# Editing a nanobody against ribosomal protein uL24

The target was bacterial large ribosomal subunit protein uL24.

Target sequence: MKKIRKGDKVKVIAGNDRGREGDVMRVYPNIERIIVKGVGIITRHQRPTQRQREGGIIEREGTIPLSNVLLICPECDRPTRVGFTVLETGEKLRLCKQCGQSFD

Starting nanobody, numbered sequentially rather than by an antibody scheme: QVKLQESGGGLVQPGESLTLSCAVSVRDFSMWPMGWYRQAPGKQREMVASIKIAGKATYLDSVKGRFTVSRDNTKNTVKLQMNSLKPEDTAIYYCNADRIYYPRRENYWGQGTQVTVSS

Modelled complex:
Amino acid sequence: MKKIRKGDKVKVIAGNDRGREGDVMRVYPNIERIIVKGVGIITRHQRPTQRQREGGIIEREGTIPLSNVLLICPECDRPTRVGFTVLETGEKLRLCKQCGQSFD
Amino acid sequence: QVKLQESGGGLVQPGESLTLSCAVSVRDFSMWPMGWYRQAPGKQREMVASIKIAGKATYLDSVKGRFTVSRDNTKNTVKLQMNSLKPEDTAIYYCNADRIYYPRRENYWGQGTQVTVSS
């Protein structure tokens, strides 16, 4: 089970983007990195090609380490470490360690 | 042990306003997500508004800008301000307390209050 998933809201707690918040666009679990909307912006020089003669500078979200973010709990709206719990029905859910509530 | 009691329903004309109130008897009310649902005859119950423990509200698209949910954690109440009422808003309105707290999901409903908007 993953602590951080696509669509989660996160707060950046380390690195160049510390203090920023955003929605997770993609998770790369094998390398422990994520893409967060509006965070970790990188620039690329797009070279001219035969079909597109004008090159340029593009900006998009790069990856940042998973260790640099905390989940923002959807119930209490606070940055939190994430645990797991199993309900008596057998359903497995993520647990907010700040407010004690479970979520999707 | 958990009791939710709605009040404030009634018969109104289109364009008028009503305020629904829900008295909630739980310990630690401030730790409960709350919501308002409605059910018209022949239709399934639908979420109208929800309010999380941090105070963030979410609304059904058809009521956005007309309805406002609020909570008072000192009086253990949730209110739904309904402005610019339309005949389509006619339904029984239910207060709901729903949280997932180990070891189970806890989900409680009031008995409902009728809102009728005449045409």

All structures and binding outcomes described here were computed, and none was measured.

Mutant 1. The variant with Asp28Glu and Met31Leu, modelled with the target, seemed a weaker binder than the parent sequence. In CDR1, Asp28 had made no steady contact, while Met31 had rested against target Cys99 and formed a backbone hydrogen bond to target Gln101. The mutant could not be placed reliably, leaving the cause open.

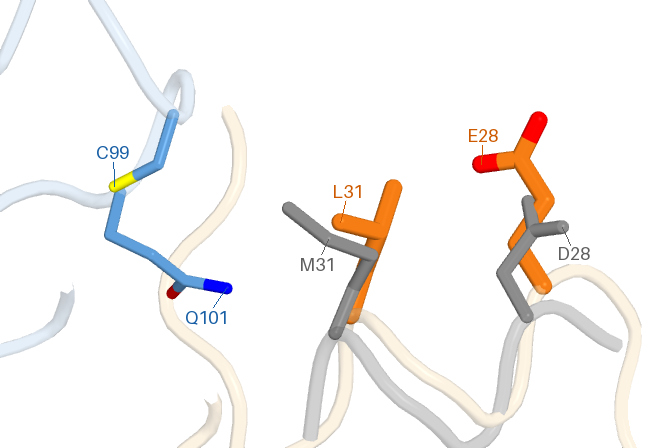
Met31Leu and Asp28Glu with target Cys99 and Gln101, with old side chains gray, new ones orange and target residues blue. Here and below, any dashes link polar atoms that lie close in one sampled model; some don't hold up in repeat predictions, and the text doesn't count them.

Mutant 2. With Ile100Phe and Tyr102Glu, both in CDR3, the binder was expected to bind less avidly than the parent sequence. Ile100 had nestled against target Leu87, Leu93 and Ser102, pairing backbones with the last, while Tyr102 had grazed target Thr85 and Val86. No dependable pose emerged, but a bulky ring or a new charge may have suited this largely nonpolar surface poorly.

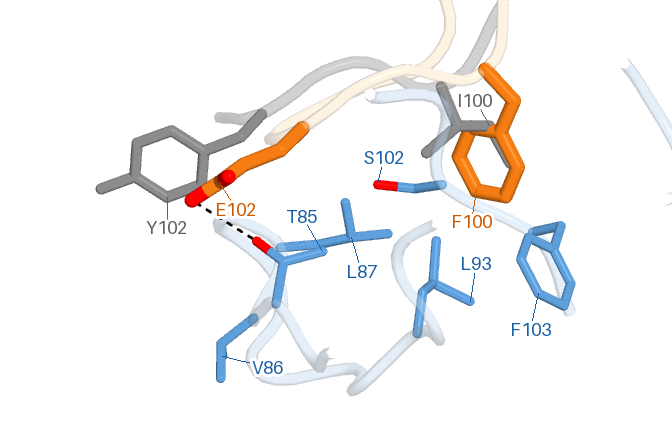
Ile100Phe and Tyr102Glu with target Thr85, Val86, Leu87, Leu93, Ser102 and Phe103.

Mutant 3. When Pro33Ile and Arg104Met were applied, predicted binding fell sharply. Pro33 in CDR1 had only brushed target Glu75 and Gln101, whereas Arg104 in CDR3 had formed a salt bridge with target Glu88. Methionine cannot supply that charge, and replacing proline may have loosened its loop, but the model was too uncertain to tell.

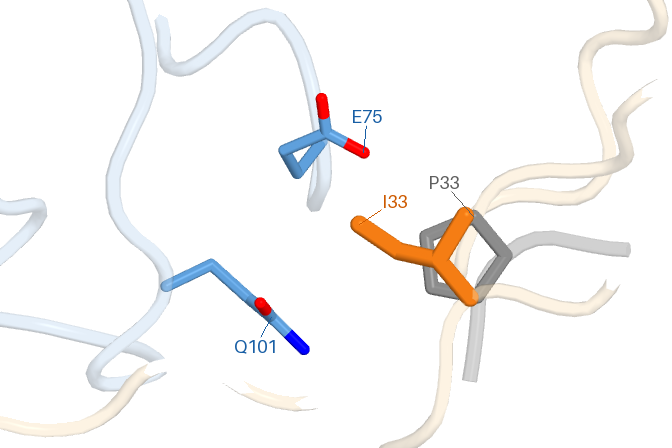
Pro33Ile with target Glu75 and Gln101.

Mutant 4. Introducing Pro33Glu and Tyr101Leu decreased the predicted affinity. The binder's Tyr101 ring had lain over target Gly100 and Gln101. Leucine lacks that flat face, and glutamate at binder position 33 might have been repelled by target Glu75. Without a trustworthy pose, both explanations remained guesses.

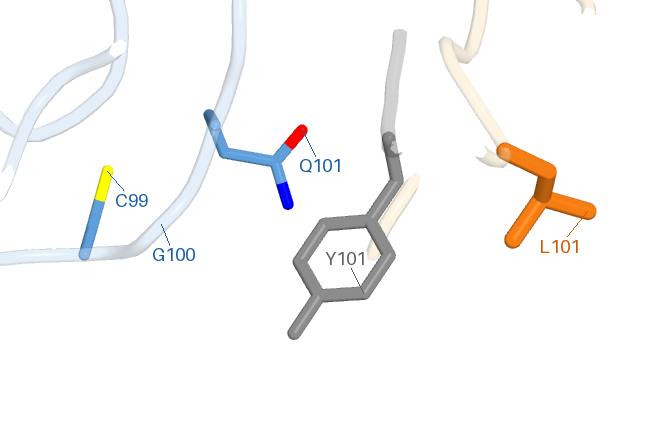
Tyr101Leu with target Cys99, Gly100 and Gln101.

Mutant 5. With Tyr101Met and Arg104His in place, computed binding was weaker than for the parent sequence. The binder gave up its ring over target Gly100, and histidine, short and mostly neutral, was an unlikely substitute in the salt bridge to target Glu88. The new contacts could not be established.

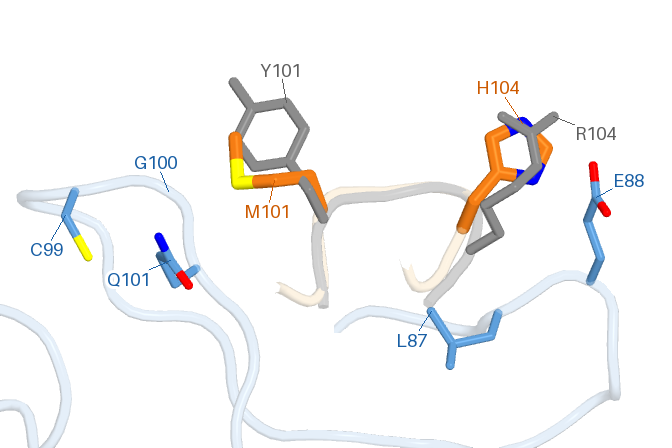
Tyr101Met and Arg104His with target Leu87, Glu88, Cys99, Gly100 and Gln101.

Mutant 6. Ile53Leu and Ala54Ser, both in CDR2, made predicted binding stronger. Leu53 kept isoleucine's contacts with target Glu75, Cys76 and Cys99. Where Ala54 had leaned on target Cys76, Ser54 donated a hydrogen bond to target Asp77, and binder Lys52 gained a salt bridge to the same carboxylate. This polar pairing plausibly helped, although the edits were not tested separately. Both entered the parent sequence.

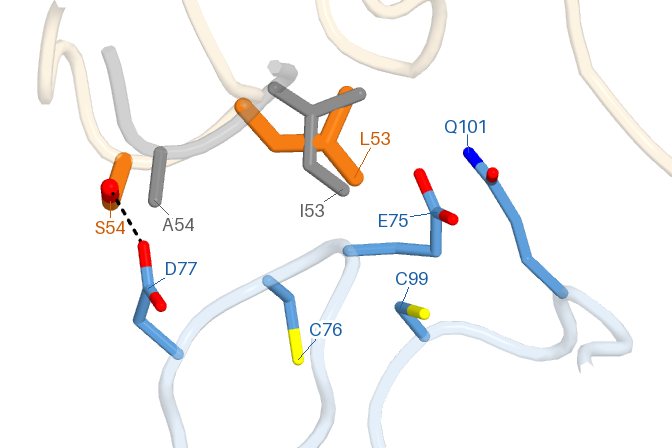
Ile53Leu and Ala54Ser with target Glu75, Cys76, Asp77, Cys99 and Gln101.

Mutant 7. The variant with Tyr101Phe and Pro103Asn seemed a stronger binder in the model. Phe101 still covered target Gly100, but Asn103 merely skimmed target residues 85 to 88, losing proline's backbone hydrogen bond with Glu88. Binder Arg104 also let go of target Glu88, and binder Ile100 of target Leu87. In exchange, binder Tyr102 settled against target Leu95 and paired backbones with target Gly100, while binder Leu53 reached target Gln101. CDR3 had apparently found a better seat, and both edits were carried forward.

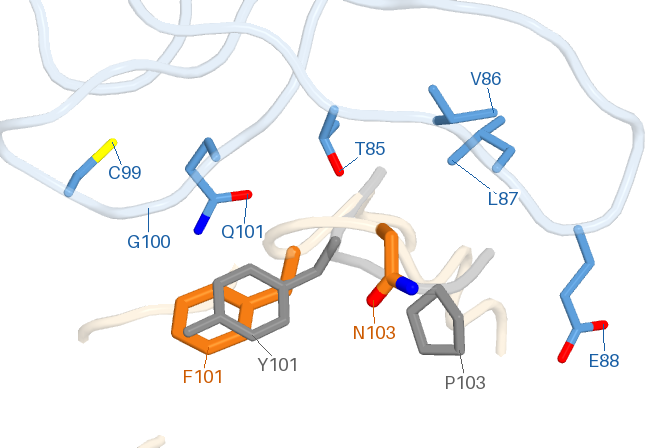
Tyr101Phe and Pro103Asn with target Thr85 to Glu88 and Cys99 to Gln101.

Mutant 8. The binder with Lys52Gly and Tyr102Arg was expected to bind far less avidly than the parent sequence. Lys52 had held the backbone of target Pro74 and the charge of target Asp77, which glycine has no side chain to reach. Arginine also put a charge where the binder's tyrosine had met target Leu95. No reliable pose was found to distinguish these possible causes.

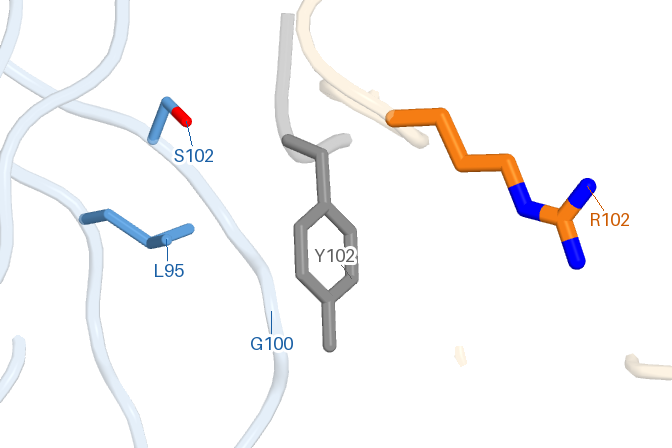
Tyr102Arg, laid onto the parent sequence's pose, with target Leu95, Gly100 and Ser102.

Mutant 9. Applying Ser54Thr and Phe101Val sent predicted binding steeply down. Threonine retained a hydroxyl but added a methyl group where the binder met target Asp77, and valine offered much less surface than the ring over target Gly100. Crowding or lost packing could have been responsible, though the mutant's placement was unresolved.

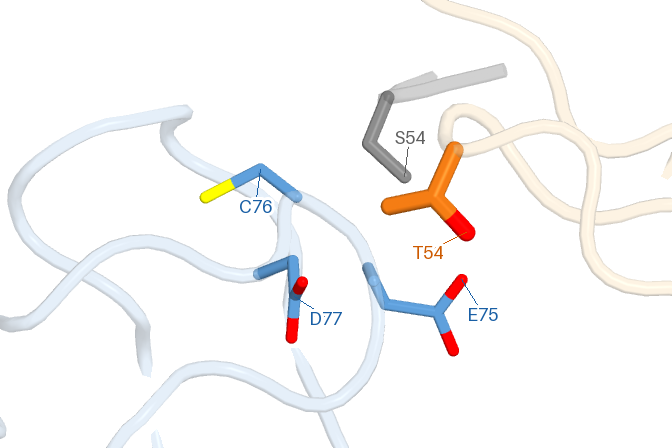
Ser54Thr with target Glu75, Cys76 and Asp77.

Mutant 10. Introducing Met31Leu and Lys56Ile increased the predicted affinity. Leu31 kept the backbone hydrogen bond to target Gln101 but lost methionine's contact with target Cys99. In CDR2, Lys56 had sat near target Lys9, whereas neutral Ile56 just brushed target Asp77. Relief of that repulsion was a plausible explanation. Met31Leu had also appeared in mutant 1, with a different partner and parent, so its own effect remained unknown. Both edits joined the parent sequence.

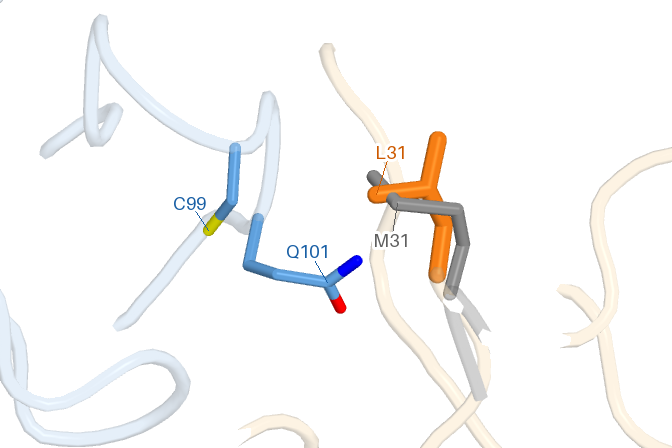
Met31Leu with target Cys99 and Gln101.

Mutant 11. With Tyr102His and Arg104Pro in place, computed binding was far weaker than for the parent sequence. Binder Arg104 by now only grazed target Leu87, but proline could have distorted CDR3. Histidine offered a smaller, more polar ring to target Leu95. The model gave no firm pose to support either idea.

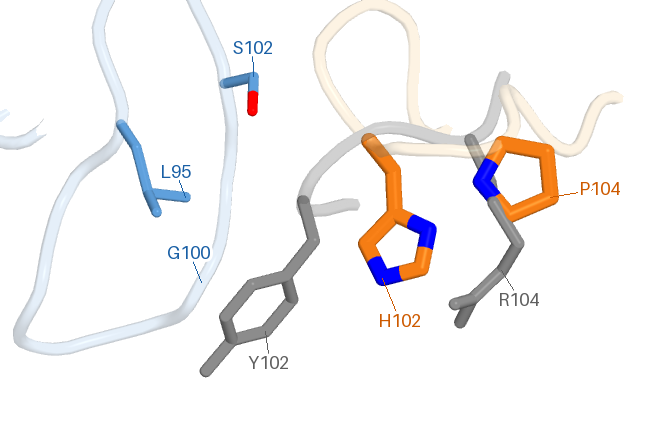
Tyr102His and Arg104Pro, laid onto the parent sequence's pose, with target Leu95, Gly100 and Ser102.

Mutant 12. Pro33His and Asn103Trp made predicted binding much weaker. Both original binder residues had touched the target only lightly, Pro33 at Glu75 and Gln101, and Asn103 along residues 85 to 88. Those contacts did not explain the loss, and the mutant had no dependable pose. The larger rings may have disturbed the loops.

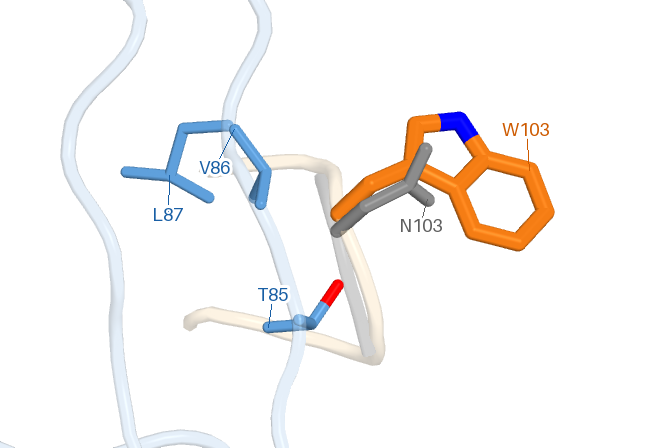
Asn103Trp with target Thr85, Val86 and Leu87.

Mutant 13. The variant with Lys52Asp and Ile100Tyr seemed a far weaker binder when modelled. Aspartate reversed the charge that had paired with target Asp77. Tyrosine brought a large ring to the spot where isoleucine had fitted against target Leu93 and Ser102. Repulsion and crowding were both plausible, but the pose was uncertain.

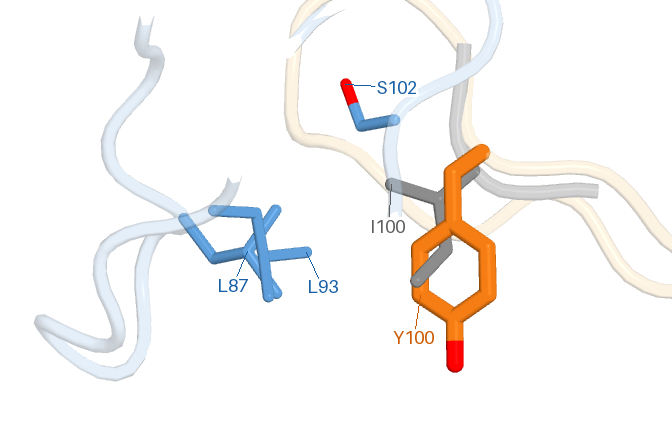
Ile100Tyr, laid onto the parent sequence's pose, with target Leu87, Leu93 and Ser102.

Mutant 14. With Leu53Phe and Phe101Trp, the binder was expected to bind much less avidly than the parent sequence. Yet Phe53 touched target Cys76, Cys99 and Gln101 just as leucine had, and Trp101 still covered target Gly100 while adding a hydrogen bond to the backbone of target Cys99. The contacts did not account for the decline, so an extra hydrogen bond was no guarantee of a better design.

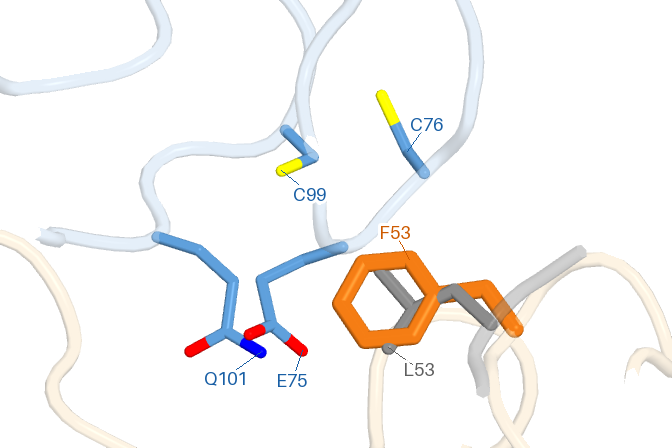
Leu53Phe with target Glu75, Cys76, Cys99 and Gln101.

Mutant 15. When Leu53Thr and Tyr102Thr were applied, predicted binding dropped heavily. Thr53 traded leucine's packing for a hydrogen bond to the backbone of target Glu75. Thr102 kept its backbone bonds to target Gly100 and Ser102 but no longer lay against Leu95 or Gly100. Binder Leu31 and Arg99 also lost hold of target Gln101. Hydrogen bonds apparently could not make up for the missing nonpolar contact.

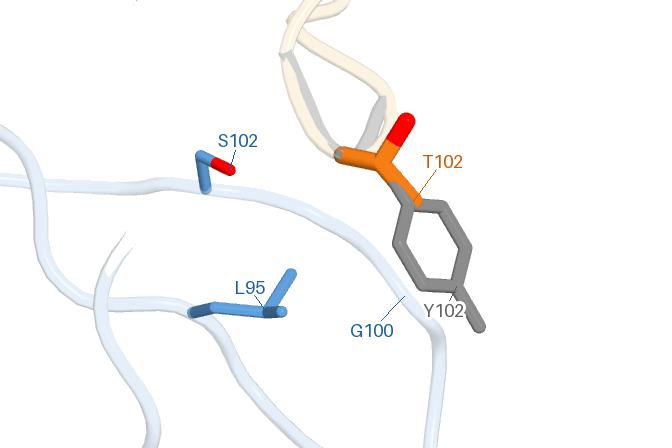
Tyr102Thr with target Leu95, Gly100 and Ser102.

Mutant 16. Introducing Leu53Ile and Ile100Val left the predicted affinity about unchanged. Ile53 held target Cys76 and Cys99, touching Glu75 in place of Gln101, and binder Ser54 gained contact with target Cys76. Val100 lost target Leu93 but preserved the backbone pairing with target Ser102. These modest aliphatic swaps seemed tolerable together, but neither was kept.

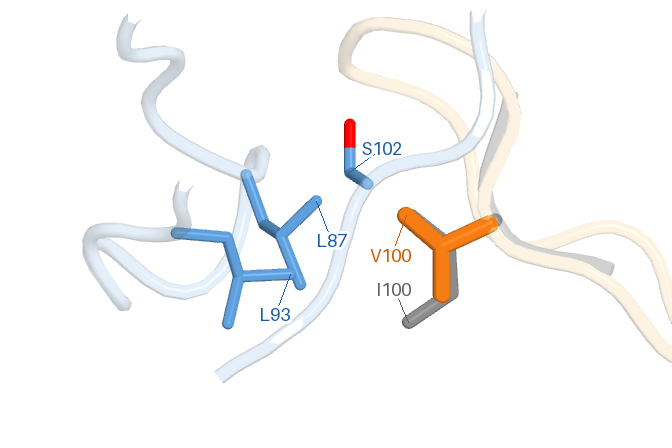
Ile100Val with target Leu87, Leu93 and Ser102.

Mutant 17. With Ser54Arg and Tyr102Glu in place, computed binding was far weaker than for the parent sequence. Arg54 lost serine's hydrogen bond to target Asp77 and lay against target Cys76 and the like-charged Arg78. Glu102 retained its backbone bonds but lost the packing on target Leu95 and Gly100. Binder Ile56 moved against target Asp77, while binder Leu53 left target Gln101. Repulsion and lost packing probably both contributed.

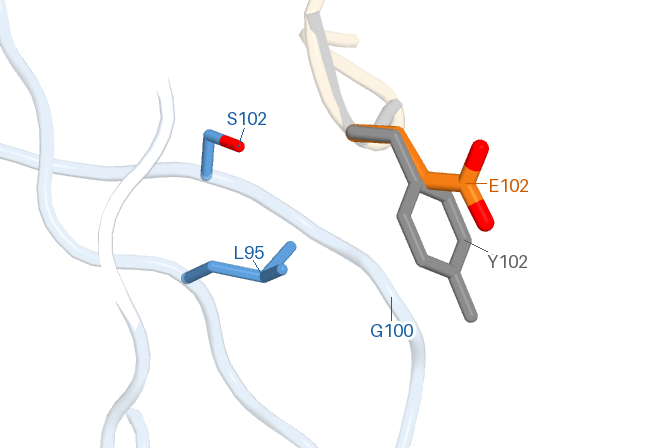
Tyr102Glu with target Leu95, Gly100 and Ser102.

Mutant 18. Leu31Val and Ser54Gly made predicted binding weaker. Val31 preserved the backbone hydrogen bond to target Gln101. Gly54 paired backbones with target Glu75 but had no hydroxyl for target Asp77, and binder Lys52 lost its salt bridge there too. Releasing that carboxylate seemed the likelier cause.

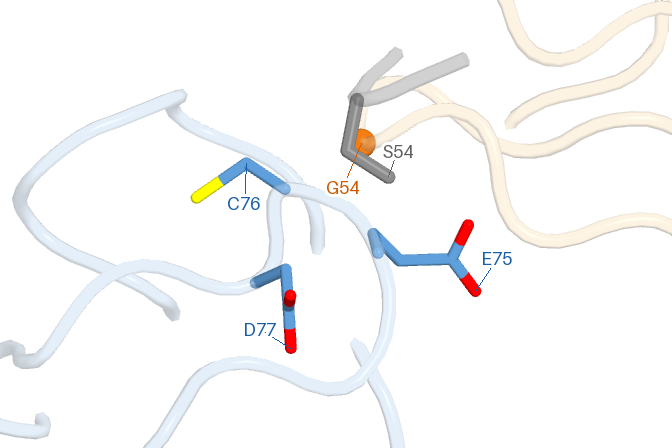
Ser54Gly with target Glu75, Cys76 and Asp77.

The best design overall was mutant 10, which carried Met31Leu, Ile53Leu, Ala54Ser, Lys56Ile, Tyr101Phe and Pro103Asn. It had a confidently modelled interface and was predicted to bind far better than the starting nanobody.

Final sequence: QVKLQESGGGLVQPGESLTLSCAVSVRDFSLWPMGWYRQAPGKQREMVASIKLSGIATYLDSVKGRFTVSRDNTKNTVKLQMNSLKPEDTAIYYCNADRIFYNRRENYWGQGTQVTVSS

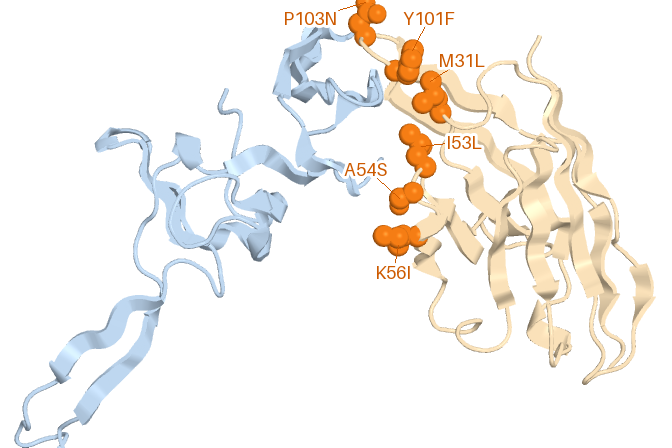
The final complex, with the target pale blue, the binder pale orange and side chains that differ from the start as orange spheres.

Because edits came in pairs, preferences at single positions remained inferences. In CDR2, the predictions favored Lys52 and a small hydroxyl at position 54, both addressing target Asp77. They also favored leucine or isoleucine at binder position 53, against target Cys76 and Cys99, and a neutral residue at binder position 56, where lysine had sat near target Lys9.

In CDR3, the predictions favored backbone pairing with target Gly100 and Ser102, supported by an aliphatic residue at binder position 100, phenylalanine at 101 over target Gly100, and tyrosine at 102 against target Leu95. Binder Arg99 and the backbone of binder Leu31 held target Gln101, while the salt bridge to target Glu88 appeared dispensable once CDR3 had shifted.

The predictions counted against designs that removed or reversed the binder's charge at 52, put arginine at 54 beside target Arg78, enlarged 53 or 100 to a ring, gave up the aromatic residues at 101 or 102, or replaced Pro33.